User: The target is Group-specific protein, with this sequence: MRYELFSVSGDHITTFESAWRFQEGEQIFVHDDQTKRNFIIIRLTHDVFQQNKHVIRLYCQEKKVYA

The starting antibody Fv, numbered sequentially along each chain, is: VH: EVQLVESGGGLVQPGGSLRLSCAASGFTLINSSINWVRQAPGKGLEWVGEIYIFRYSSTTHYAESVKGRFTISRDDSKNSLYLQMNSLKTEDTAVYYCARIPFGSDGGSEGRLGMDPWGQGTTVTVSS VL: DIVMTQTPLSLSVTPGQPASISCKSSQSLLAFFGMHWLNWVLQKPGQSPQRLIYERSKRFSGVPDRFSGSGSGTDFTLKISRVEAEDVGVYYCMQGMGYITFGQGTKLEIK

A model of the two together, with the target as the first chain:
Amino acid sequence: MRYELFSVSGDHITTFESAWRFQEGEQIFVHDDQTKRNFIIIRLTHDVFQQNKHVIRLYCQEKKVYA
Amino acid sequence: EVQLVESGGGLVQPGGSLRLSCAASGFTLINSSINWVRQAPGKGLEWVGEIYIFRYSSTTHYAESVKGRFTISRDDSKNSLYLQMNSLKTEDTAVYYCARIPFGSDGGSEGRLGMDPWGQGTTVTVSS
Amino acid sequence: DIVMTQTPLSLSVTPGQPASISCKSSQSLLAFFGMHWLNWVLQKPGQSPQRLIYERSKRFSGVPDRFSGSGSGTDFTLKISRVEAEDVGVYYCMQGMGYITFGQGTKLEIK
């Protein structure tokens, strides 16, 4: 499944492929070489585009550890 | 009836420790952010920290003023949370509330991302 | 952190008259699908905080319809169309876009 991760304000964070079926309330950690960002899924939508392309969009609250 | 009840407040000397409890009834703590909020005498509300619970796992976050001194934990067998307060300072004197923010679809259309319920509060006094 | 600024900090109102409380945030509280993650809570004298408004303008069950929330972006308003004696207390705005922060509170008094 193709996932697009957004902040609560609508900013795109990342796009990834996963076989895991994420649920609202679930946490996602996005790792960079030097950073780890914590996201809680507030809303999940299924977006179907032309040619039956299916994307799952996750709208998340970011929990900043040291803001 | 959905309720949160705090307990364990009292008088403690600076540098001492105290453990507060937050007992839930009428709901389970799963899929919720449970927040500790305090109110110093004559002051406004200040967020202290949260525990976010999803299925078997939980994460905690703390205000900078309490990080390293306060720890939130859970006891699922008692449907309860604890706030362990160490190295207490006089500025930690406050009424401590716990309050829930429901996340996800089980919050429904009413009260989603709202802060409900609030407990009755428990008083912590840190003085010599 | 998102700073929440309330004005006025104190308000004295004749019963039956309207009241209006402003809350400004240091960052936009606009979230997905037009939602604003702004709450209002009331703390009556000697009581714990209680729910009033969620998602900027939605009343919790049991909240009288004389309470209304409005605003957008960084500017929000709580209005009471006709103040009653039971409305006395301190009103806080609160945001959840990041770590929770509260406004300073607005004390509402009668007369």

Every effect on binding discussed here, like every structure, is computed rather than measured. What happens with VL Ala31Ser?

Advisor: Predicted affinity decreases, so the starting design stays. VL Ala31, in CDR-L1, rests against target Val8. The serine variant has no reliable modelled pose, so its contacts are unknown, but a hydroxyl is plausibly a poorer neighbour for valine than a plain methyl group.

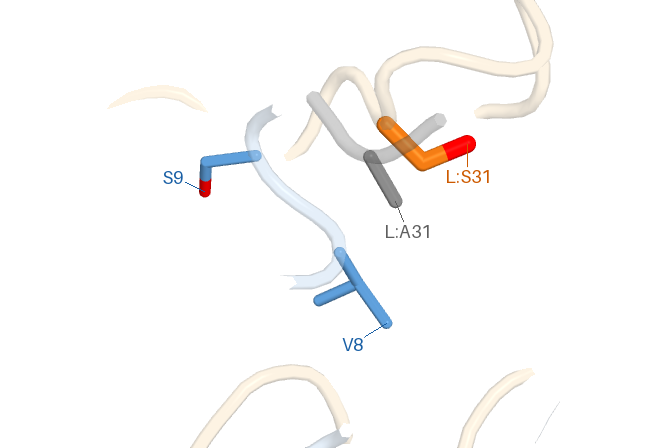
VL Ala31Ser is shown near target Val8 and Ser9, with the old side chain gray, the new one orange and the target's residues blue. Each close-up shows one of several predicted models, with close polar atoms joined by dashes; some don't hold up in repeat predictions, and the text doesn't count them.

User: What about VH Glu50Trp?

Advisor: This variant is predicted to bind worse and is set aside. VH Glu50, in CDR-H2, forms a salt bridge with target Lys63. Tryptophan removes the negative charge and adds a bulky ring. Either could hurt, and the complex is too uncertain to separate the two.

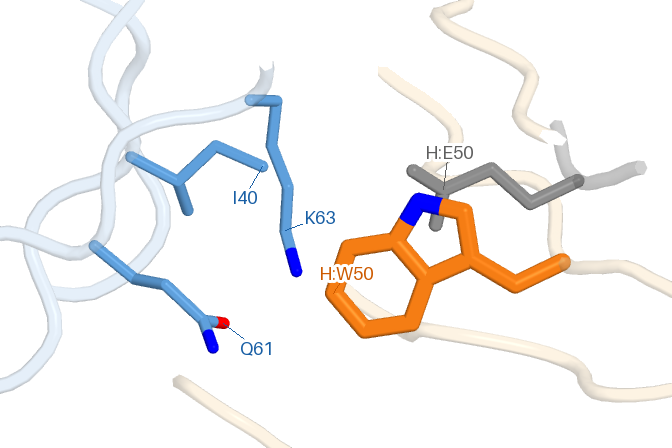
VH Glu50Trp is shown with target Ile40, Gln61 and Lys63.

User: How does VL Gly98Asp fare?

Advisor: The modelled interaction gets stronger, making this the best design so far. Glycine at this CDR-L3 position only grazes target Gln61, whereas aspartate hydrogen bonds to target Tyr66. Neighbouring VL Met97 also gains contact with target Ser9. The benefit probably comes from placing an acceptor within reach of the tyrosine.

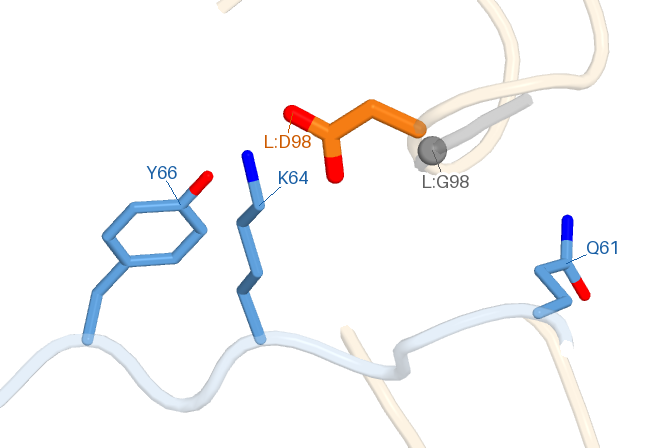
VL Gly98Asp appears beside target Gln61, Lys64 and Tyr66.

User: With that aspartate in place, what does VL Phe32Gln do?

Advisor: Predicted affinity decreases sharply, and phenylalanine stays. VL Phe32, in CDR-L1, lies against target Val8, Ile42, Arg43 and Tyr59, and its backbone hydrogen bonds to that of Val8. No trustworthy pose emerges with glutamine. It could in principle make the same backbone bond, so the likelier problem is losing a broad ring from a largely nonpolar patch.

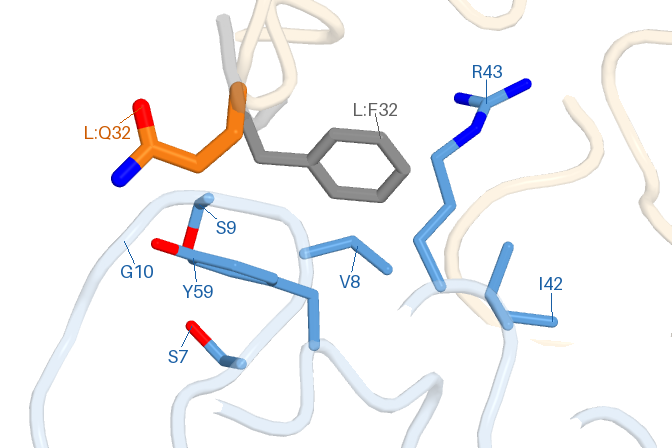
VL Phe32Gln is drawn among target residues including Val8, Ile42, Arg43 and Tyr59.

User: And VL Leu30Gly, in the same loop?

Advisor: It scores far below the best design so far and is dropped. VL Leu30 only brushes target Ser9, and the glycine variant cannot be placed with confidence, so direct contacts do not explain the loss. Leucine may support the shape of CDR-L1, which a flexible glycine could loosen.

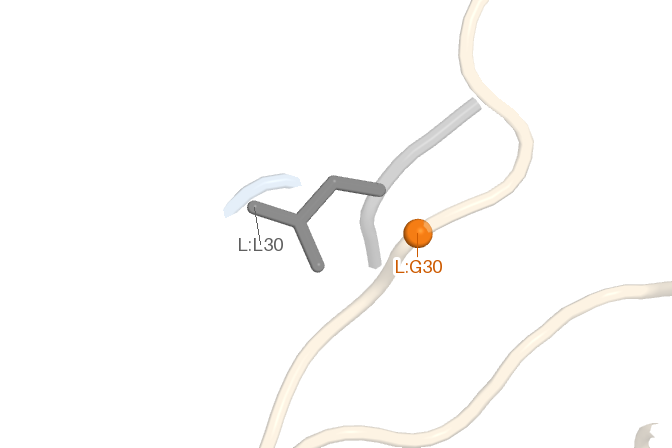
VL Leu30Gly is shown with no target residue close enough to be drawn.

User: What is the effect of VL Trp37Gln?

Advisor: The mutation is predicted to be harmful and is not kept. This CDR-L1 tryptophan touches target Val8, Ile42 and Gln61, while glutamine hardly reaches Gln61. VH Phe103 also loses target Ile40 and Ile42, and VL Phe33 loses target Thr45. New contacts elsewhere, including VH Glu110 against target Ile42, apparently cannot replace the aromatic packing.

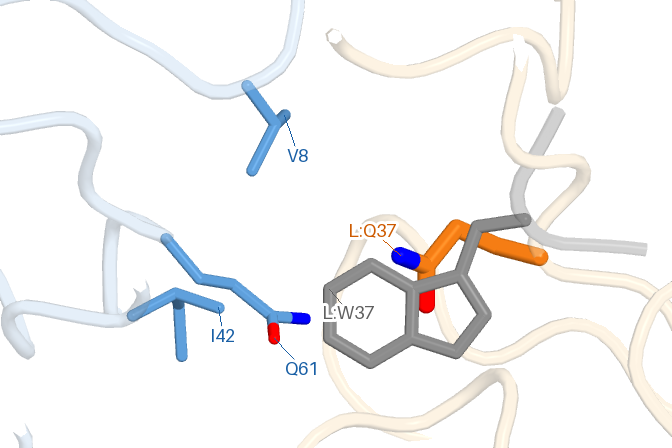
VL Trp37Gln is shown with target Val8, Ile42 and Gln61.

User: How about VH Phe54Gly?

Advisor: Predicted affinity increases, and the mutation is carried forward alongside VL Gly98Asp. The CDR-H2 phenylalanine lies on target Gly25 and Glu26, whereas glycine only skims target Gln27. VH Asn31 now meets target Gly25, and the VL Met97 backbone hydrogen bonds to target Gln61. Meanwhile VH Arg55 loses its hydrogen bond to target Gln23, and VL Met97 leaves target Ser9. This exchange offers no clear explanation, though removing the ring may let the antibody settle more comfortably.

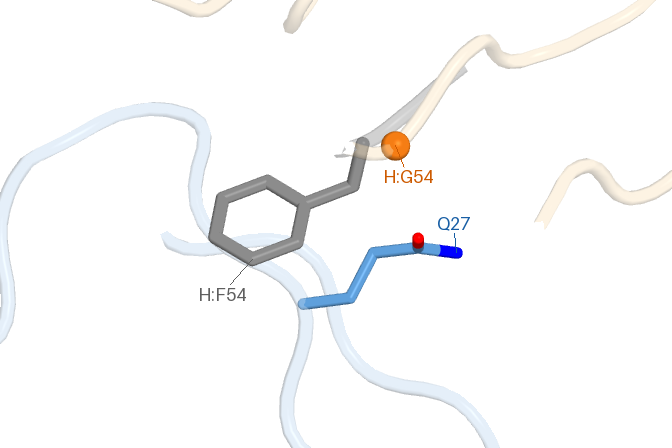
VH Phe54Gly is shown near target Gln27, with the old binder laid onto the new pose.

User: What does VH Phe103Ile do?

Advisor: It is predicted to be harmless but brings no gain, so phenylalanine remains. The ring, in CDR-H3, contacts target Ile40, Ile42 and Gln61. Isoleucine keeps only Ile42, and VH Glu50 loses some packing against target Lys63. A smaller hydrophobic side chain seems sufficient here.

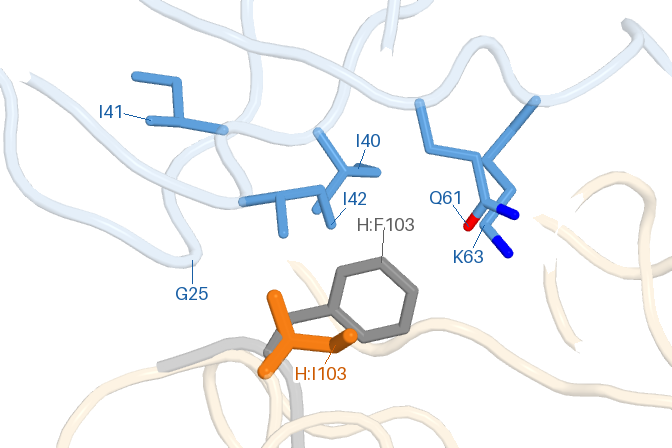
VH Phe103Ile is drawn with target residues including Ile40, Ile42, Gln61 and Lys63.

User: And VL Trp37Phe?

Advisor: This variant is predicted to bind better and becomes the best design so far. Phenylalanine keeps the contacts with target Val8 and Gln61 but gives up Ile42, while VH Phe103 loses touch with target Gln61. Those losses alone do not explain a gain. Taken with the glutamine variant, the result suggests that the site favors an aromatic ring and fits a smaller one more easily.

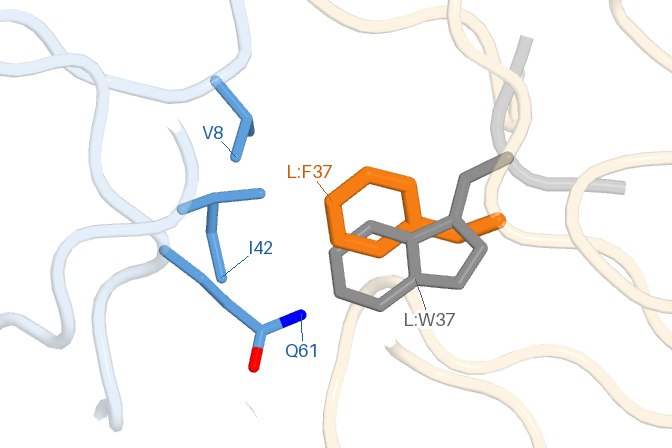
VL Trp37Phe appears beside target Val8, Ile42 and Gln61.

User: What happens with VL Phe33Trp?

Advisor: Predicted affinity is about unchanged, so the mutation is not adopted. VL Phe33, in CDR-L1, sits against target Arg43, Thr45 and Tyr59. Tryptophan trades Thr45 for target Val8 and Ile42. However, VL Phe32 shifts its packing from those two to target Ser9 and Gly10, and VL Ala31 also loses target Val8. The larger ring seems mostly to take over surface its neighbours already cover.

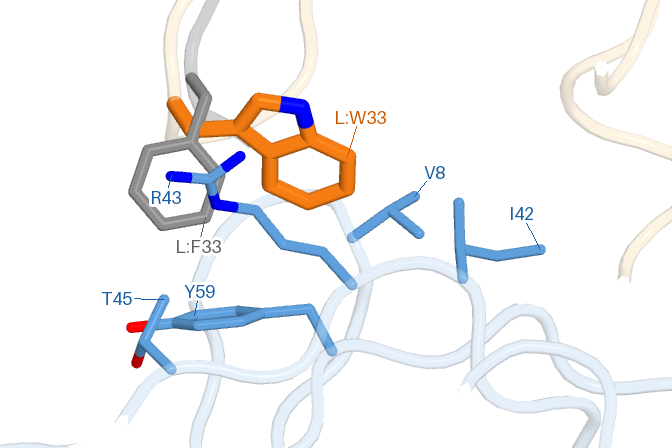
VL Phe33Trp is shown with target Val8, Ile42, Arg43, Thr45 and Tyr59.

User: And VL Phe33Tyr?

Advisor: The modelled interaction gets weaker, and phenylalanine stays. Tyrosine keeps the packing on target Arg43, Thr45 and Tyr59 and adds a hydrogen bond to Tyr59. Elsewhere, VH His61 gains contacts with target Lys64 and Tyr66, but VH Thr59 loses its bond to target Gln27 and VL Asp98 lets go of target Tyr66. Accommodating the hydroxyl may shift the antibody at the expense of those distant bonds.

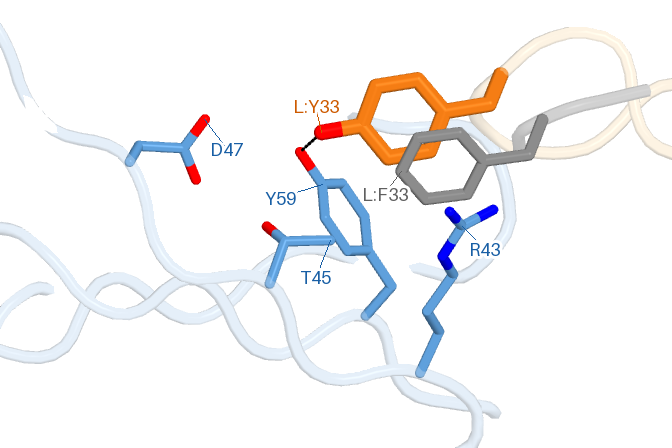
VL Phe33Tyr is shown with target Arg43, Thr45, Asp47 and Tyr59.

User: How does VH Gly104Ala fare?

Advisor: It scores about level with the best design so far, which keeps its glycine. That CDR-H3 residue is only just in contact with target Glu24 and Gly25. Alanine rests against Glu24, but a methyl beside a charged residue probably contributes little.

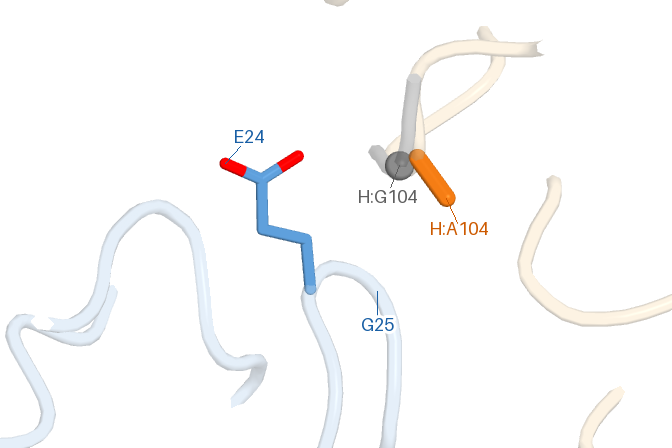
VH Gly104Ala is drawn next to target Glu24 and Gly25.

User: What about VH Phe103Gly?

Advisor: The variant is predicted to bind worse and is discarded. In the best design so far, the ring covers target Gly25, Ile40 and Ile42, while glycine scarcely reaches target Glu24 and Gly25. VH Arg112 also loses its bond to the backbone of target Ile42. VL Glu55 gains a salt bridge with target Arg43, though the like charge of VL Lys58 comes close too. Since isoleucine is tolerated, the position appears to need hydrophobic bulk more than aromaticity.

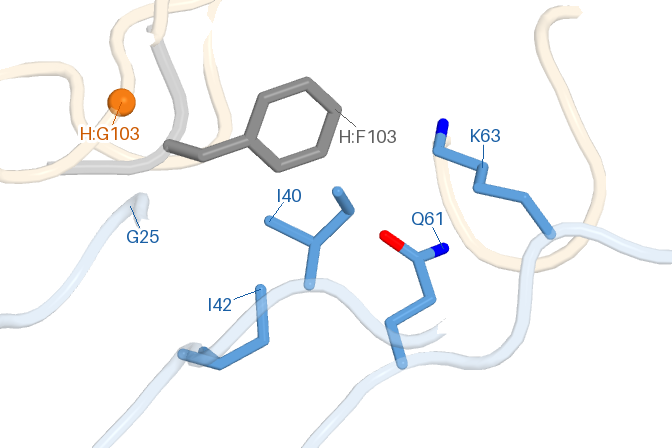
VH Phe103Gly appears with target Gly25, Ile40, Ile42, Gln61 and Lys63.

User: What is the effect of VH Thr59His?

Advisor: The modelled interaction gets much weaker, so threonine is retained. Both residues at this CDR-H2 position hydrogen bond to target Gln27 and touch target Phe29, so the local contacts do not account for it. VH Phe103 replaces VH His61 against target Lys63, and VL Asp98 loses its bond and packing with target Tyr66. The bulkier histidine may push this side of the interface out of position.

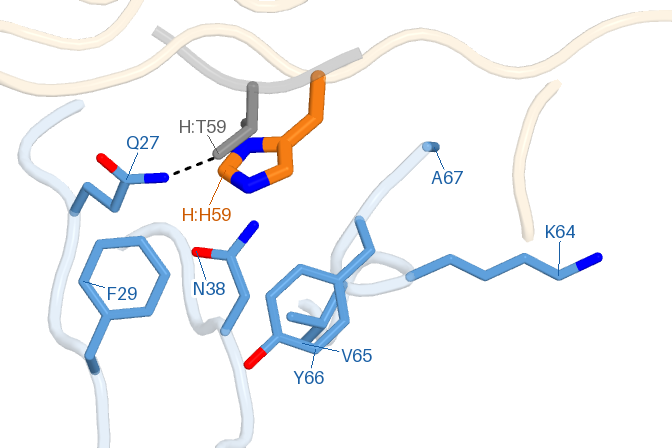
VH Thr59His is shown among target residues including Gln27, Phe29, Asn38 and Tyr66.

User: And VH Tyr52Ser?

Advisor: This mutation is predicted to be very harmful and is not kept. VH Tyr52, in CDR-H2, hydrogen bonds to the backbone of target Gly25 and lies across target Gln27 and Ile40. Serine touches only target Lys63. VH Thr59 also loses its bond to target Gln27, and VH Phe103 leaves target Ile42. Serine has a hydroxyl too, but presumably lacks the reach and surface that the ring provides.

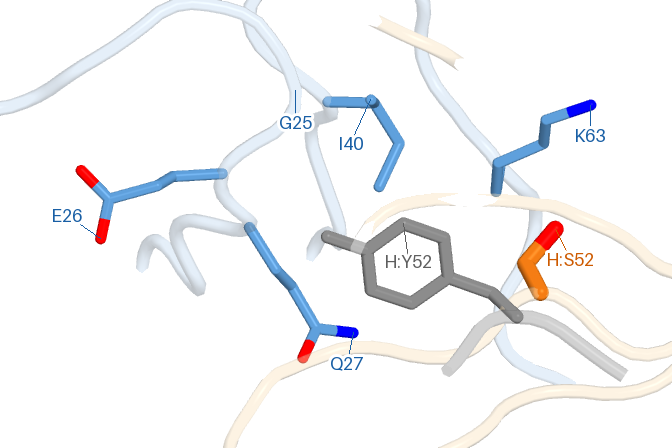
VH Tyr52Ser is shown with target Gly25, Glu26, Gln27, Ile40 and Lys63.

User: Which design ranks highest overall?

Advisor: The one combining VL Gly98Asp, VH Phe54Gly and VL Trp37Phe. It is predicted to bind far better than the starting design, and its interface is modelled with confidence.

Its sequence is: VH: EVQLVESGGGLVQPGGSLRLSCAASGFTLINSSINWVRQAPGKGLEWVGEIYIGRYSSTTHYAESVKGRFTISRDDSKNSLYLQMNSLKTEDTAVYYCARIPFGSDGGSEGRLGMDPWGQGTTVTVSS VL: DIVMTQTPLSLSVTPGQPASISCKSSQSLLAFFGMHFLNWVLQKPGQSPQRLIYERSKRFSGVPDRFSGSGSGTDFTLKISRVEAEDVGVYYCMQGMDYITFGQGTKLEIK

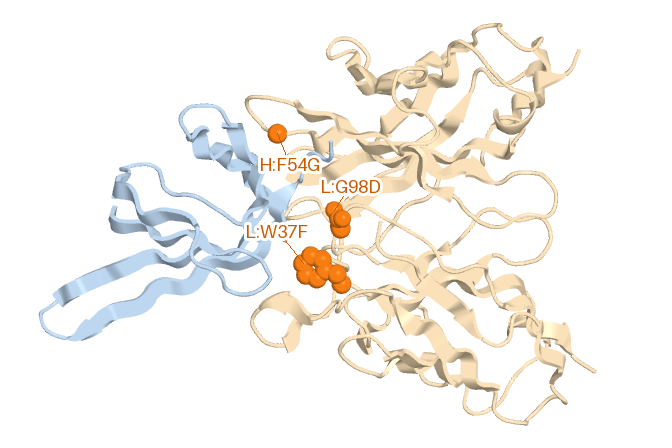
The whole final complex is shown with the target pale blue, the binder pale orange and the side chains that differ from the start as orange spheres.

User: What does this target want from a binder?

Advisor: The predictions favor nonpolar cover over target Val8, Ile40, Ile42 and Tyr59. VL Phe32, Phe33 and Phe37 supply rings, VL Ala31 adds a small nonpolar contact, and VH position 103 takes phenylalanine or isoleucine. Tryptophan adds nothing at VL 33 and does less well than phenylalanine at VL 37.

Around that patch, they favor well-placed polar partners: VH Tyr52 for the backbone of target Gly25, a compact VH Thr59 for target Gln27, and VL Asp98 for target Tyr66. VH Glu50 pairs with target Lys63, and VH Arg112 with target Glu24, although no variant tests the arginine.

They disfavor the polar replacements tried in CDR-L1, tryptophan at VH 50, serine at VH 52 and histidine at VH 59. Glycine is preferred to phenylalanine at VH 54, but is predicted to be costly at VH 103 and especially at VL 30, even though that leucine hardly meets the target.